Engineer: The surface this nanobody covers takes in loops, strand residues and part of a helix, mixing exposed hydrophobic side chains with lysines and acidic groups. It belongs to ribosomal RNA large subunit methyltransferase H from Prochlorococcus marinus.

Target: MLQSNRLAIYAIGKIKKLWIRDGINQYKKRMPELIINELKTFNLNNLRSNNNIIICLSEEGKQFNSVELCSLLLNFKNKKINFLIGDTDGVSSDIKEKSDLVLSLSPLTFPHELARLILIEQIYRAISISNNSPYHRS

Starting nanobody: QVQLVESGGGLVQAGGSLRLSCAASGSISKNYLMGWYRQAPGKQRDFLAVIAKRGVSDYADSVKGRFTISRDNAKNTAYLQMNSLKVEDTAVYYCAALYFSSSPFDYWGQGTQVTVSS

Predicted starting complex, target first:
Amino acid sequence: MLQSNRLAIYAIGKIKKLWIRDGINQYKKRMPELIINELKTFNLNNLRSNNNIIICLSEEGKQFNSVELCSLLLNFKNKKINFLIGDTDGVSSDIKEKSDLVLSLSPLTFPHELARLILIEQIYRAISISNNSPYHRS
Amino acid sequence: QVQLVESGGGLVQAGGSLRLSCAASGSISKNYLMGWYRQAPGKQRDFLAVIAKRGVSDYADSVKGRFTISRDNAKNTAYLQMNSLKVEDTAVYYCAALYFSSSPFDYWGQGTQVTVSS
Repeated sequence: MLQSNRLAIYAIGKIKKLWIRDGINQYKKRMPELIINELKTFNLNNLRSNNNIIICLSEEGKQFNSVELCSLLLNFKNKKINFLIGDTDGVSSDIKEKSDLVLSLSPLTFPHELARLILIEQIYRAISISNNSPYHRS
Repeated sequence: QVQLVESGGGLVQAGGSLRLSCAASGSISKNYLMGWYRQAPGKQRDFLAVIAKRGVSDYADSVKGRFTISRDNAKNTAYLQMNSLKVEDTAVYYCAALYFSSSPFDYWGQGTQVTVSS
């Protein structure tokens, strides 16, 4: 079963749009142990360890559905999962190359603040799938 | 395209050991995960182990402590060292890879039979 205490989001920049911040907070309340850290830059030396997996979000990344995301996270059930998501400029090539996996949220392009809300919703959905919760409907 | 070829299967007595290999070939330009699964007749395909390019790995509870996944990035090859084998480990063993690419799909090998006799 997938637990939110193993999951973290490291994001570049602050959320300025109130409705997006409120949306993120509603999902955060459902996952009180999920870590969300807003950074100015990524320092992978601080974010990588033998006990975690780094998943970078990028338009260039591998596309996946919600069941596939759940399965991927469950394969690393004893590891922490650190999601990296950039700002308007995306994530640099260096960060992508040093990440363990590079995923794409959608073939569509989203504003970076909306992409962050989508990410937290998909994390919640993956937890719900792992718990056989009715939130996810195929 | 990426191709995965497993080897090292065979017949072994209970308590014995085998080492499986999975060689990946083709256009490999990005980070990727490699993993091992198995399927016994009439059963679902079960996850066993996964390993990232930088060496971080994890295991299913049923094999933790007995099986060790490793990889040699220069050869694009993953290994599964299987120790203390039991009759219930009898299955077809599959290698899998998840590549960073425009394709949304995992790659799988053809499988290698492992049979554990009492």

Analyst: Numbering is sequential along each chain, with no antibody scheme. Every structure and effect here is computed, from a model's assessment of the predicted interface, rather than measured.

Engineer: Take Y99T with F100G, in CDR3. Y99 grazes target K62, while F100 rests against target E60 and V102. Is this mutant an improvement over the start?

Analyst: Yes, a predicted improvement, and it becomes the incumbent. T99 and G100 only brush K62. Shedding two bulky rings may let the loop settle more easily, but neither mutation can be credited alone.

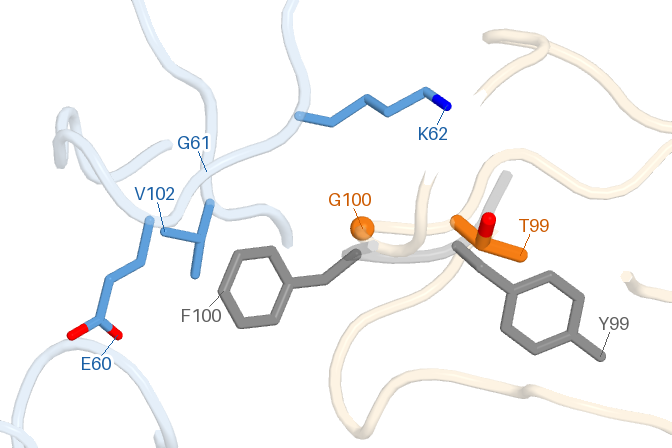
Y99T and F100G near target E60, G61, K62 and V102, with old side chains gray, new ones orange and target residues blue. These views use one predicted model apiece and draw its polar contacts as dashes; the discussion ignores those that don't recur across predictions.

Engineer: CDR3's S103 now just skims target K62. With S103D, does the binder hold on any differently?

Analyst: Yes, it is predicted to hold on better, so S103D joins Y99T and F100G in the incumbent. D103 still only skims K62, but binder T99 gains a backbone hydrogen bond to it. A negative charge near the lysine may help position the loop, though no salt bridge appears.

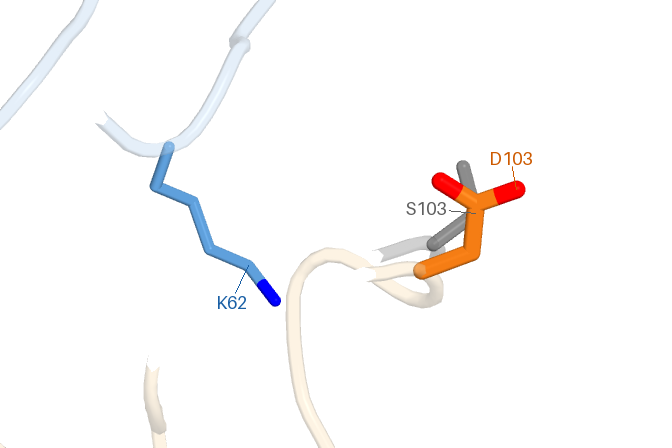
S103D beside target K62.

Engineer: L33, in CDR1, lies against target F76. Can L33T be regarded as beneficial?

Analyst: No, it is predicted to be very detrimental. T33 touches F76 and also target L101, but binder L98 loses L101 and the T99 bond to K62 disappears. A short, polar side chain probably suits this hydrophobic patch poorly.

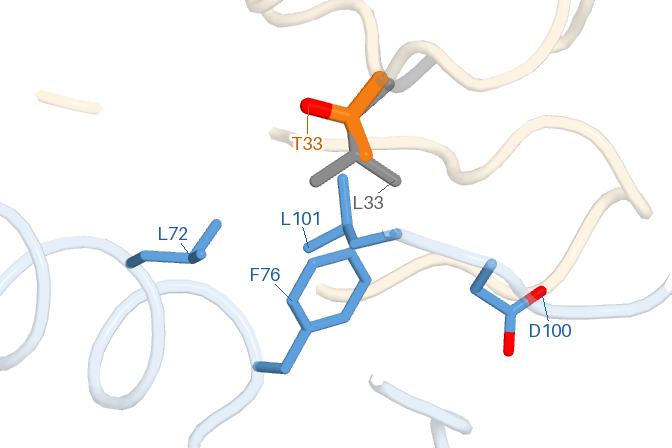
L33T among target L72, F76, D100 and L101.

Engineer: Consider L33I with V56I. L33 meets target F76, and V56, in CDR2, nestles against target N50, I53 and K79. Does this beat the incumbent?

Analyst: No, it's a predicted step backward. Both isoleucines keep those partners and I33 adds L101, yet binder R54 loses its hydrogen bond to target N52, and T99 its bond to K62. Shape may matter as well as hydrophobicity, at either position.

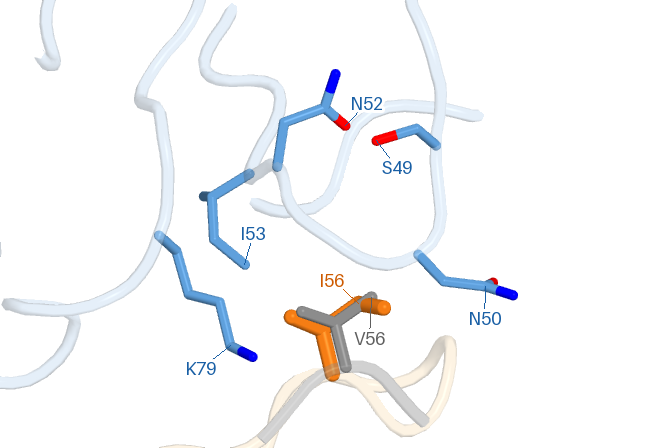
V56I near target N50, N52, I53 and K79.

Engineer: CDR2's S57 lightly touches target K79, as D103 does target K62. Do S57T and D103S together change the hold?

Analyst: Yes, the model has it losing a great deal. T57 gains a backbone hydrogen bond to K79 and S103 grazes target E68, but binder T99, P104 and F105 all lose contacts with K62. Undoing the helpful aspartate plausibly contributes, although S57T may share the cost.

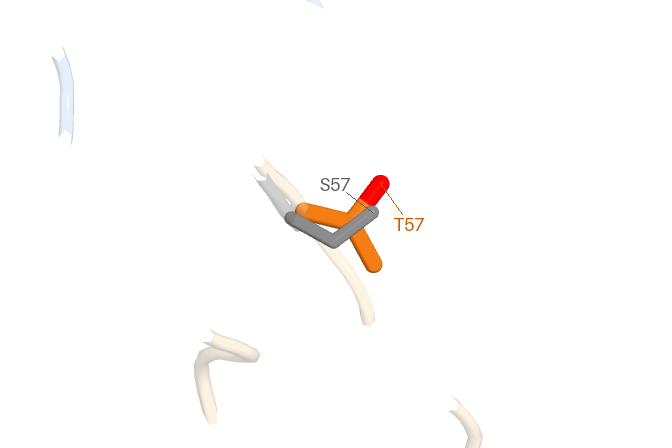
S57T, with no target residue close enough to be drawn.

Engineer: Y32, in CDR1, makes only glancing contact with target D100. Is Y32R beneficial?

Analyst: No, it is computed to be detrimental. R32 lies against D100 and hydrogen-bonds to the backbone of target K96 and S99, while binder D106 gains a salt bridge to K62. However, T99 loses its K62 bond and F105 comes off target K62 and F64. The new polar contacts apparently don't repay the disturbance to CDR3.

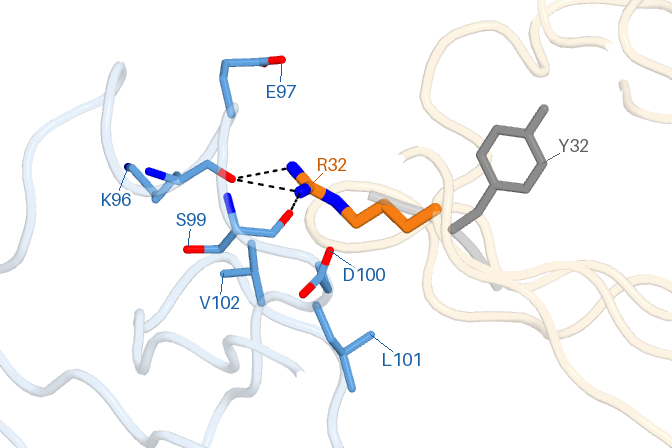
Y32R near target K96, E97, S99 and D100.

Engineer: Now pair V56I with L98I. V56 sits against target N50, I53 and K79, and CDR3's L98 against target K62 and L101. Is that an improvement?

Analyst: No, the prediction is a step backward. I56 keeps its partners, but I98 merely brushes target L72 and L101, and T99 and F105 lose contacts with K62. Branching closer to the backbone may spoil the fit at 98, though V56I's share is unresolved.

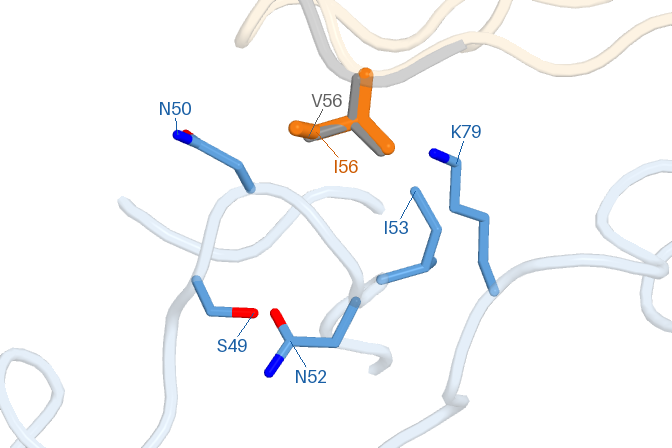
V56I beside target S49, N50, I53 and K79.

Engineer: CDR2's R54 forms a salt bridge with target D100, hydrogen-bonds to N52 and to the backbone of S49 and N52, and leans on the like-charged R48. Does R54L alter the hold?

Analyst: Yes, it is expected to weaken sharply. L54 is left resting on target K98. In CDR3, binder L98 trades target L101 for F64, F105 loses F64, and T99 loses its K62 bond. Arginine's polar network seems worth much more than relief from repulsion by R48.

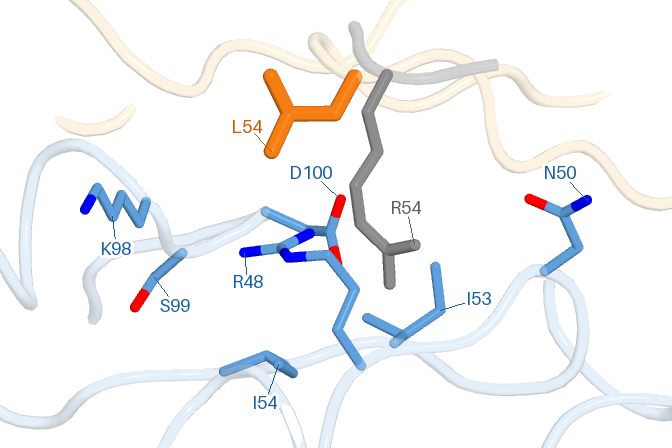
R54L near target R48, I53, K98 and D100.

Engineer: Can V56T be called beneficial, given valine's contacts with target N50, I53 and K79?

Analyst: No, it is detrimental in the prediction. T56 retains I53 and K79 but loses N50. Threonine is nearly valine's shape, so the likely cost is a hydroxyl replacing a methyl in a spot that prefers nonpolar packing.

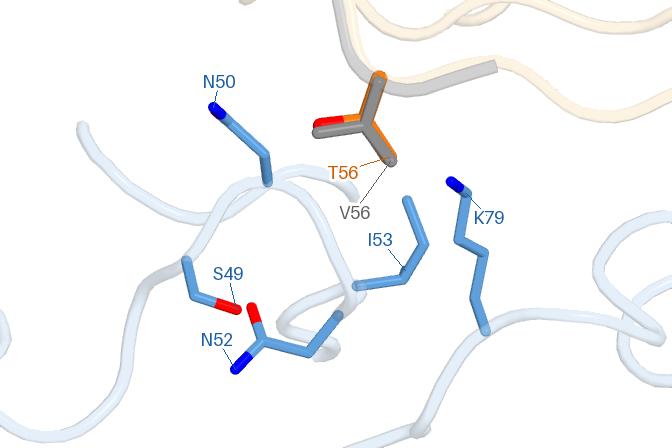
V56T near target N50, I53 and K79.

Engineer: CDR2's D58 fits against target F76, N78 and K79, hydrogen-bonding to N78 and to the backbone of K77 and N78. Does D58Y improve on the incumbent?

Analyst: No, it's a large predicted step backward. The model cannot place this mutant with confidence, so there are no new contacts to interpret. Presumably a bulky ring cannot reproduce a compact carboxylate's bonds to this lysine-rich loop.

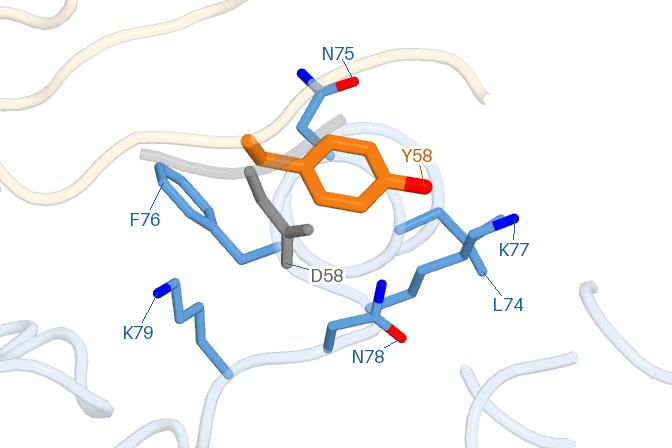
D58Y beside target F76, K77, N78 and K79.

Engineer: What about R54V with F105W? R54 ties together target S49, N52 and D100, while CDR3's F105 lies across target K62, F64 and E68. Is the hold different?

Analyst: Yes, predicted binding falls steeply. V54 hardly reaches R48 and D100, and W105 only grazes target N75. Binder Y37 loses its hydrogen bond to N75, and P104 its bond to K62. Removing arginine could explain much of this, so tryptophan's own effect is uncertain.

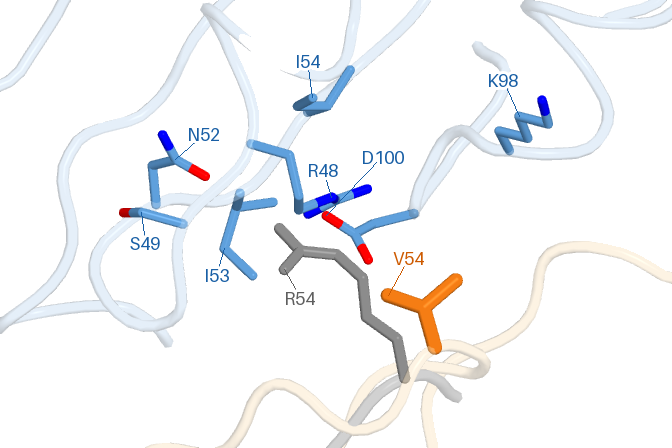
R54V near target R48, S49, N52 and D100.

Engineer: V50, in CDR2, presses against target N75 and F76. Does V50L benefit engagement?

Analyst: No, it is modelled as strongly detrimental. L50 keeps both partners, but framework D61 loses its salt bridge to target K77, and T99 its bond to K62. The longer side chain may nudge the binder out of a close fit.

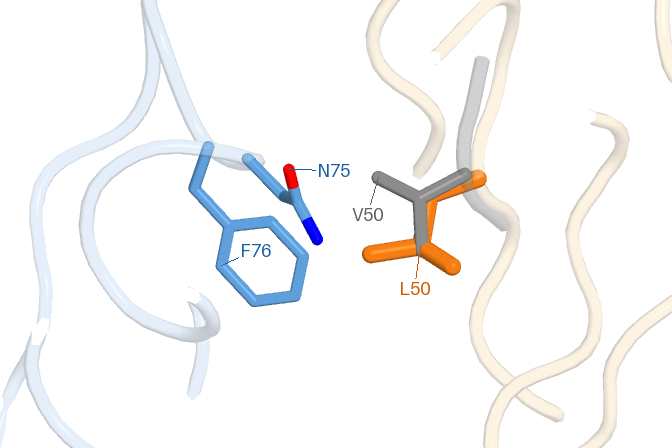
V50L against target N75 and F76.

Engineer: Take R54N with T99V. R54 has its network around target N52 and D100, and T99 its backbone bond to target K62. Is this mutant an improvement?

Analyst: No, it is predicted to be far worse. N54 only rests on R48, and V99 scarcely touches K62. Binder Y37, L98 and P104 also lose their contacts with target N75, L101 and K62, respectively. Asparagine probably lacks the reach and charge needed, though T99V may contribute too.

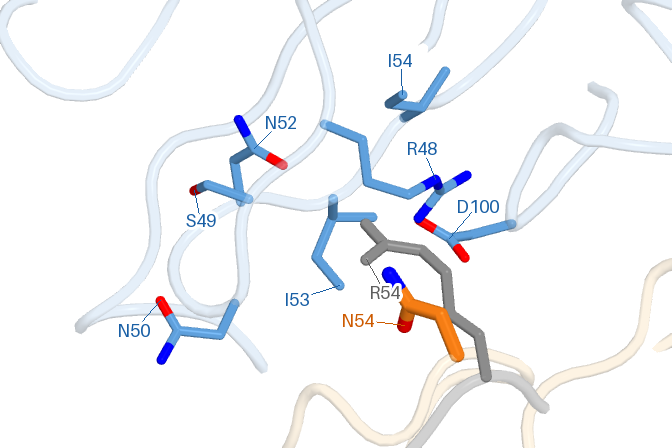
R54N near target R48, S49, N52 and D100.

Engineer: If V56H replaces the valine tucked against target N50, I53 and K79, does the hold change?

Analyst: Yes, much of the predicted hold is lost, and no reliable binding pose emerges. A larger, polar ring may not fit there, which would agree with threonine's result in suggesting a compact, nonpolar site.

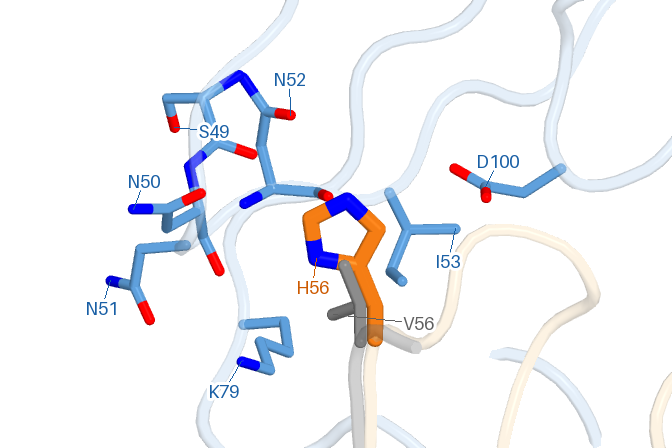
V56H among target N50, N52, I53 and K79.

Engineer: L33 contacts target F76, and L98 contacts target K62 and L101. Is L33V with L98T beneficial?

Analyst: No, the pair is predicted to be highly detrimental. V33 touches F76 and L101, while T98 has only a faint L101 contact. Binder S102 gains a backbone hydrogen bond to target E68, but T99, P104 and F105 lose contacts with K62. Shortening both leucines may leave the patch underfilled; their separate effects are unknown.

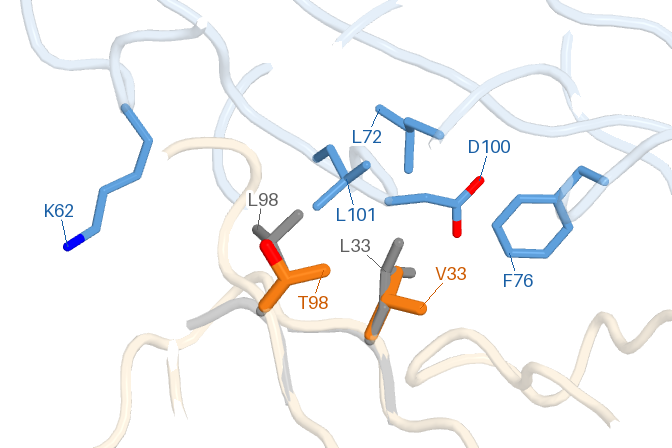
L33V and L98T near target K62, L72, F76 and L101.

Engineer: F105 spans target K62, F64 and E68. Is F105L an improvement on the incumbent?

Analyst: No, it's a step backward in the model. L105 finds no lasting target contact and T99 loses its K62 bond, although binder L98 picks up F64. The flat ring probably covers this surface in a way leucine cannot.

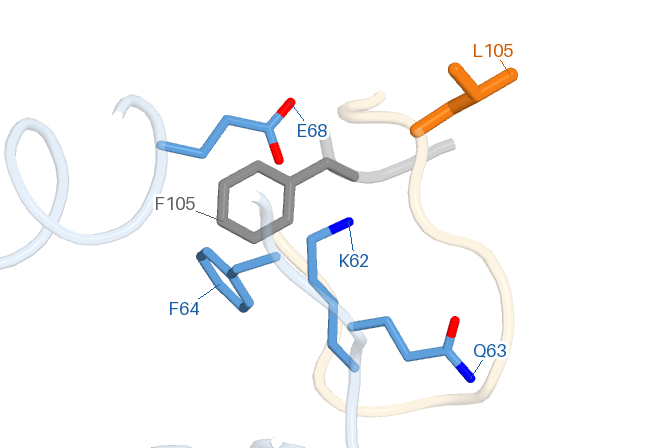
F105L near target K62, Q63, F64 and E68.

Engineer: Consider V56A with D106T. V56 meets target N50, I53 and K79, whereas CDR3's D106 has no consistent target contact. Does this mutant hold on differently?

Analyst: Yes, its predicted hold is much weaker. A56 only brushes N50, N52 and I53, T106 stays out of steady contact, and binder L98 loses L101. Alanine is probably too small, but removing the charge at 106 could also matter.

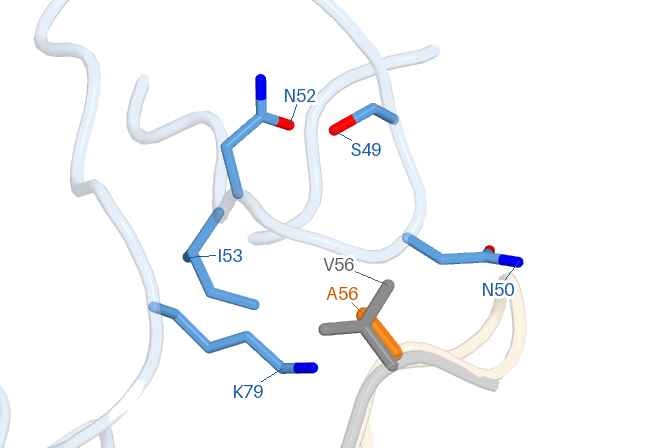
V56A near target N50, N52, I53 and K79.

Engineer: F105Y adds a hydroxyl to the ring lying on target K62, F64 and E68. Is that beneficial?

Analyst: No, it is predicted to be detrimental. Y105 just grazes K62. Binder D106 gains a salt bridge to that lysine, but L98 loses L101 and T99 loses its K62 bond. Being aromatic is apparently not enough, perhaps because the hydroxyl displaces the ring.

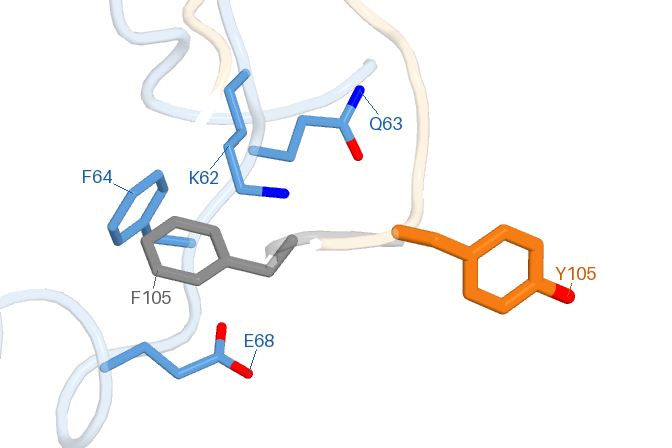
F105Y near target K62, Q63, F64 and E68.

Engineer: Which design comes out best overall?

Analyst: The one carrying Y99T, F100G and S103D. It is predicted to bind better than the start, with a confidently modelled interface.

Final nanobody: QVQLVESGGGLVQAGGSLRLSCAASGSISKNYLMGWYRQAPGKQRDFLAVIAKRGVSDYADSVKGRFTISRDNAKNTAYLQMNSLKVEDTAVYYCAALTGSSDPFDYWGQGTQVTVSS

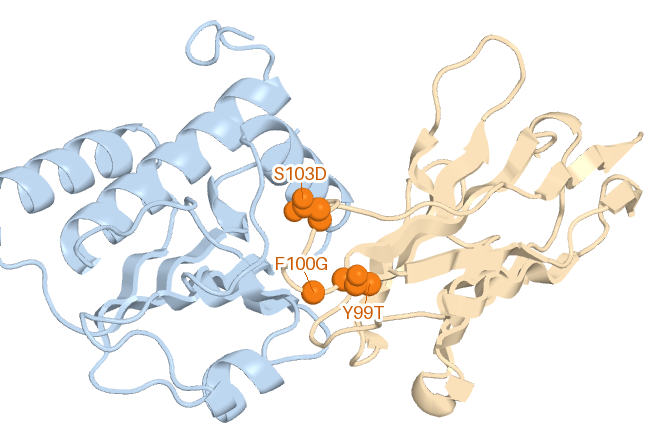
The whole final complex, with the target pale blue, the binder pale orange and side chains that differ from the start as orange spheres.

Engineer: So what does this target want from a binder?

Analyst: In CDR2, the predictions favor a long, positive arginine at 54 for target S49, N52 and D100, and a compact aspartate at 58 for the K77 to K79 loop. They favor small, nonpolar valines at 50, against target N75 and F76, and at 56, against I53. Leucines at 33 and 98 suit target F76 and L101, though 98 only changes alongside other mutations.

In CDR3, they favor threonine and glycine as a pair at 99 and 100, aspartate at 103, and phenylalanine at 105. There, the backbone of binder T99, S102 and P104 hydrogen-bonds to target K62, and the T99 bond vanishes in many weaker mutants.

They disfavor stripping the arginine from 54, adding bulk at 50, 56 or 58, and putting polar groups at 33, 56 or 105. A new hydrogen bond or salt bridge is no sure gain when existing packing is lost with it.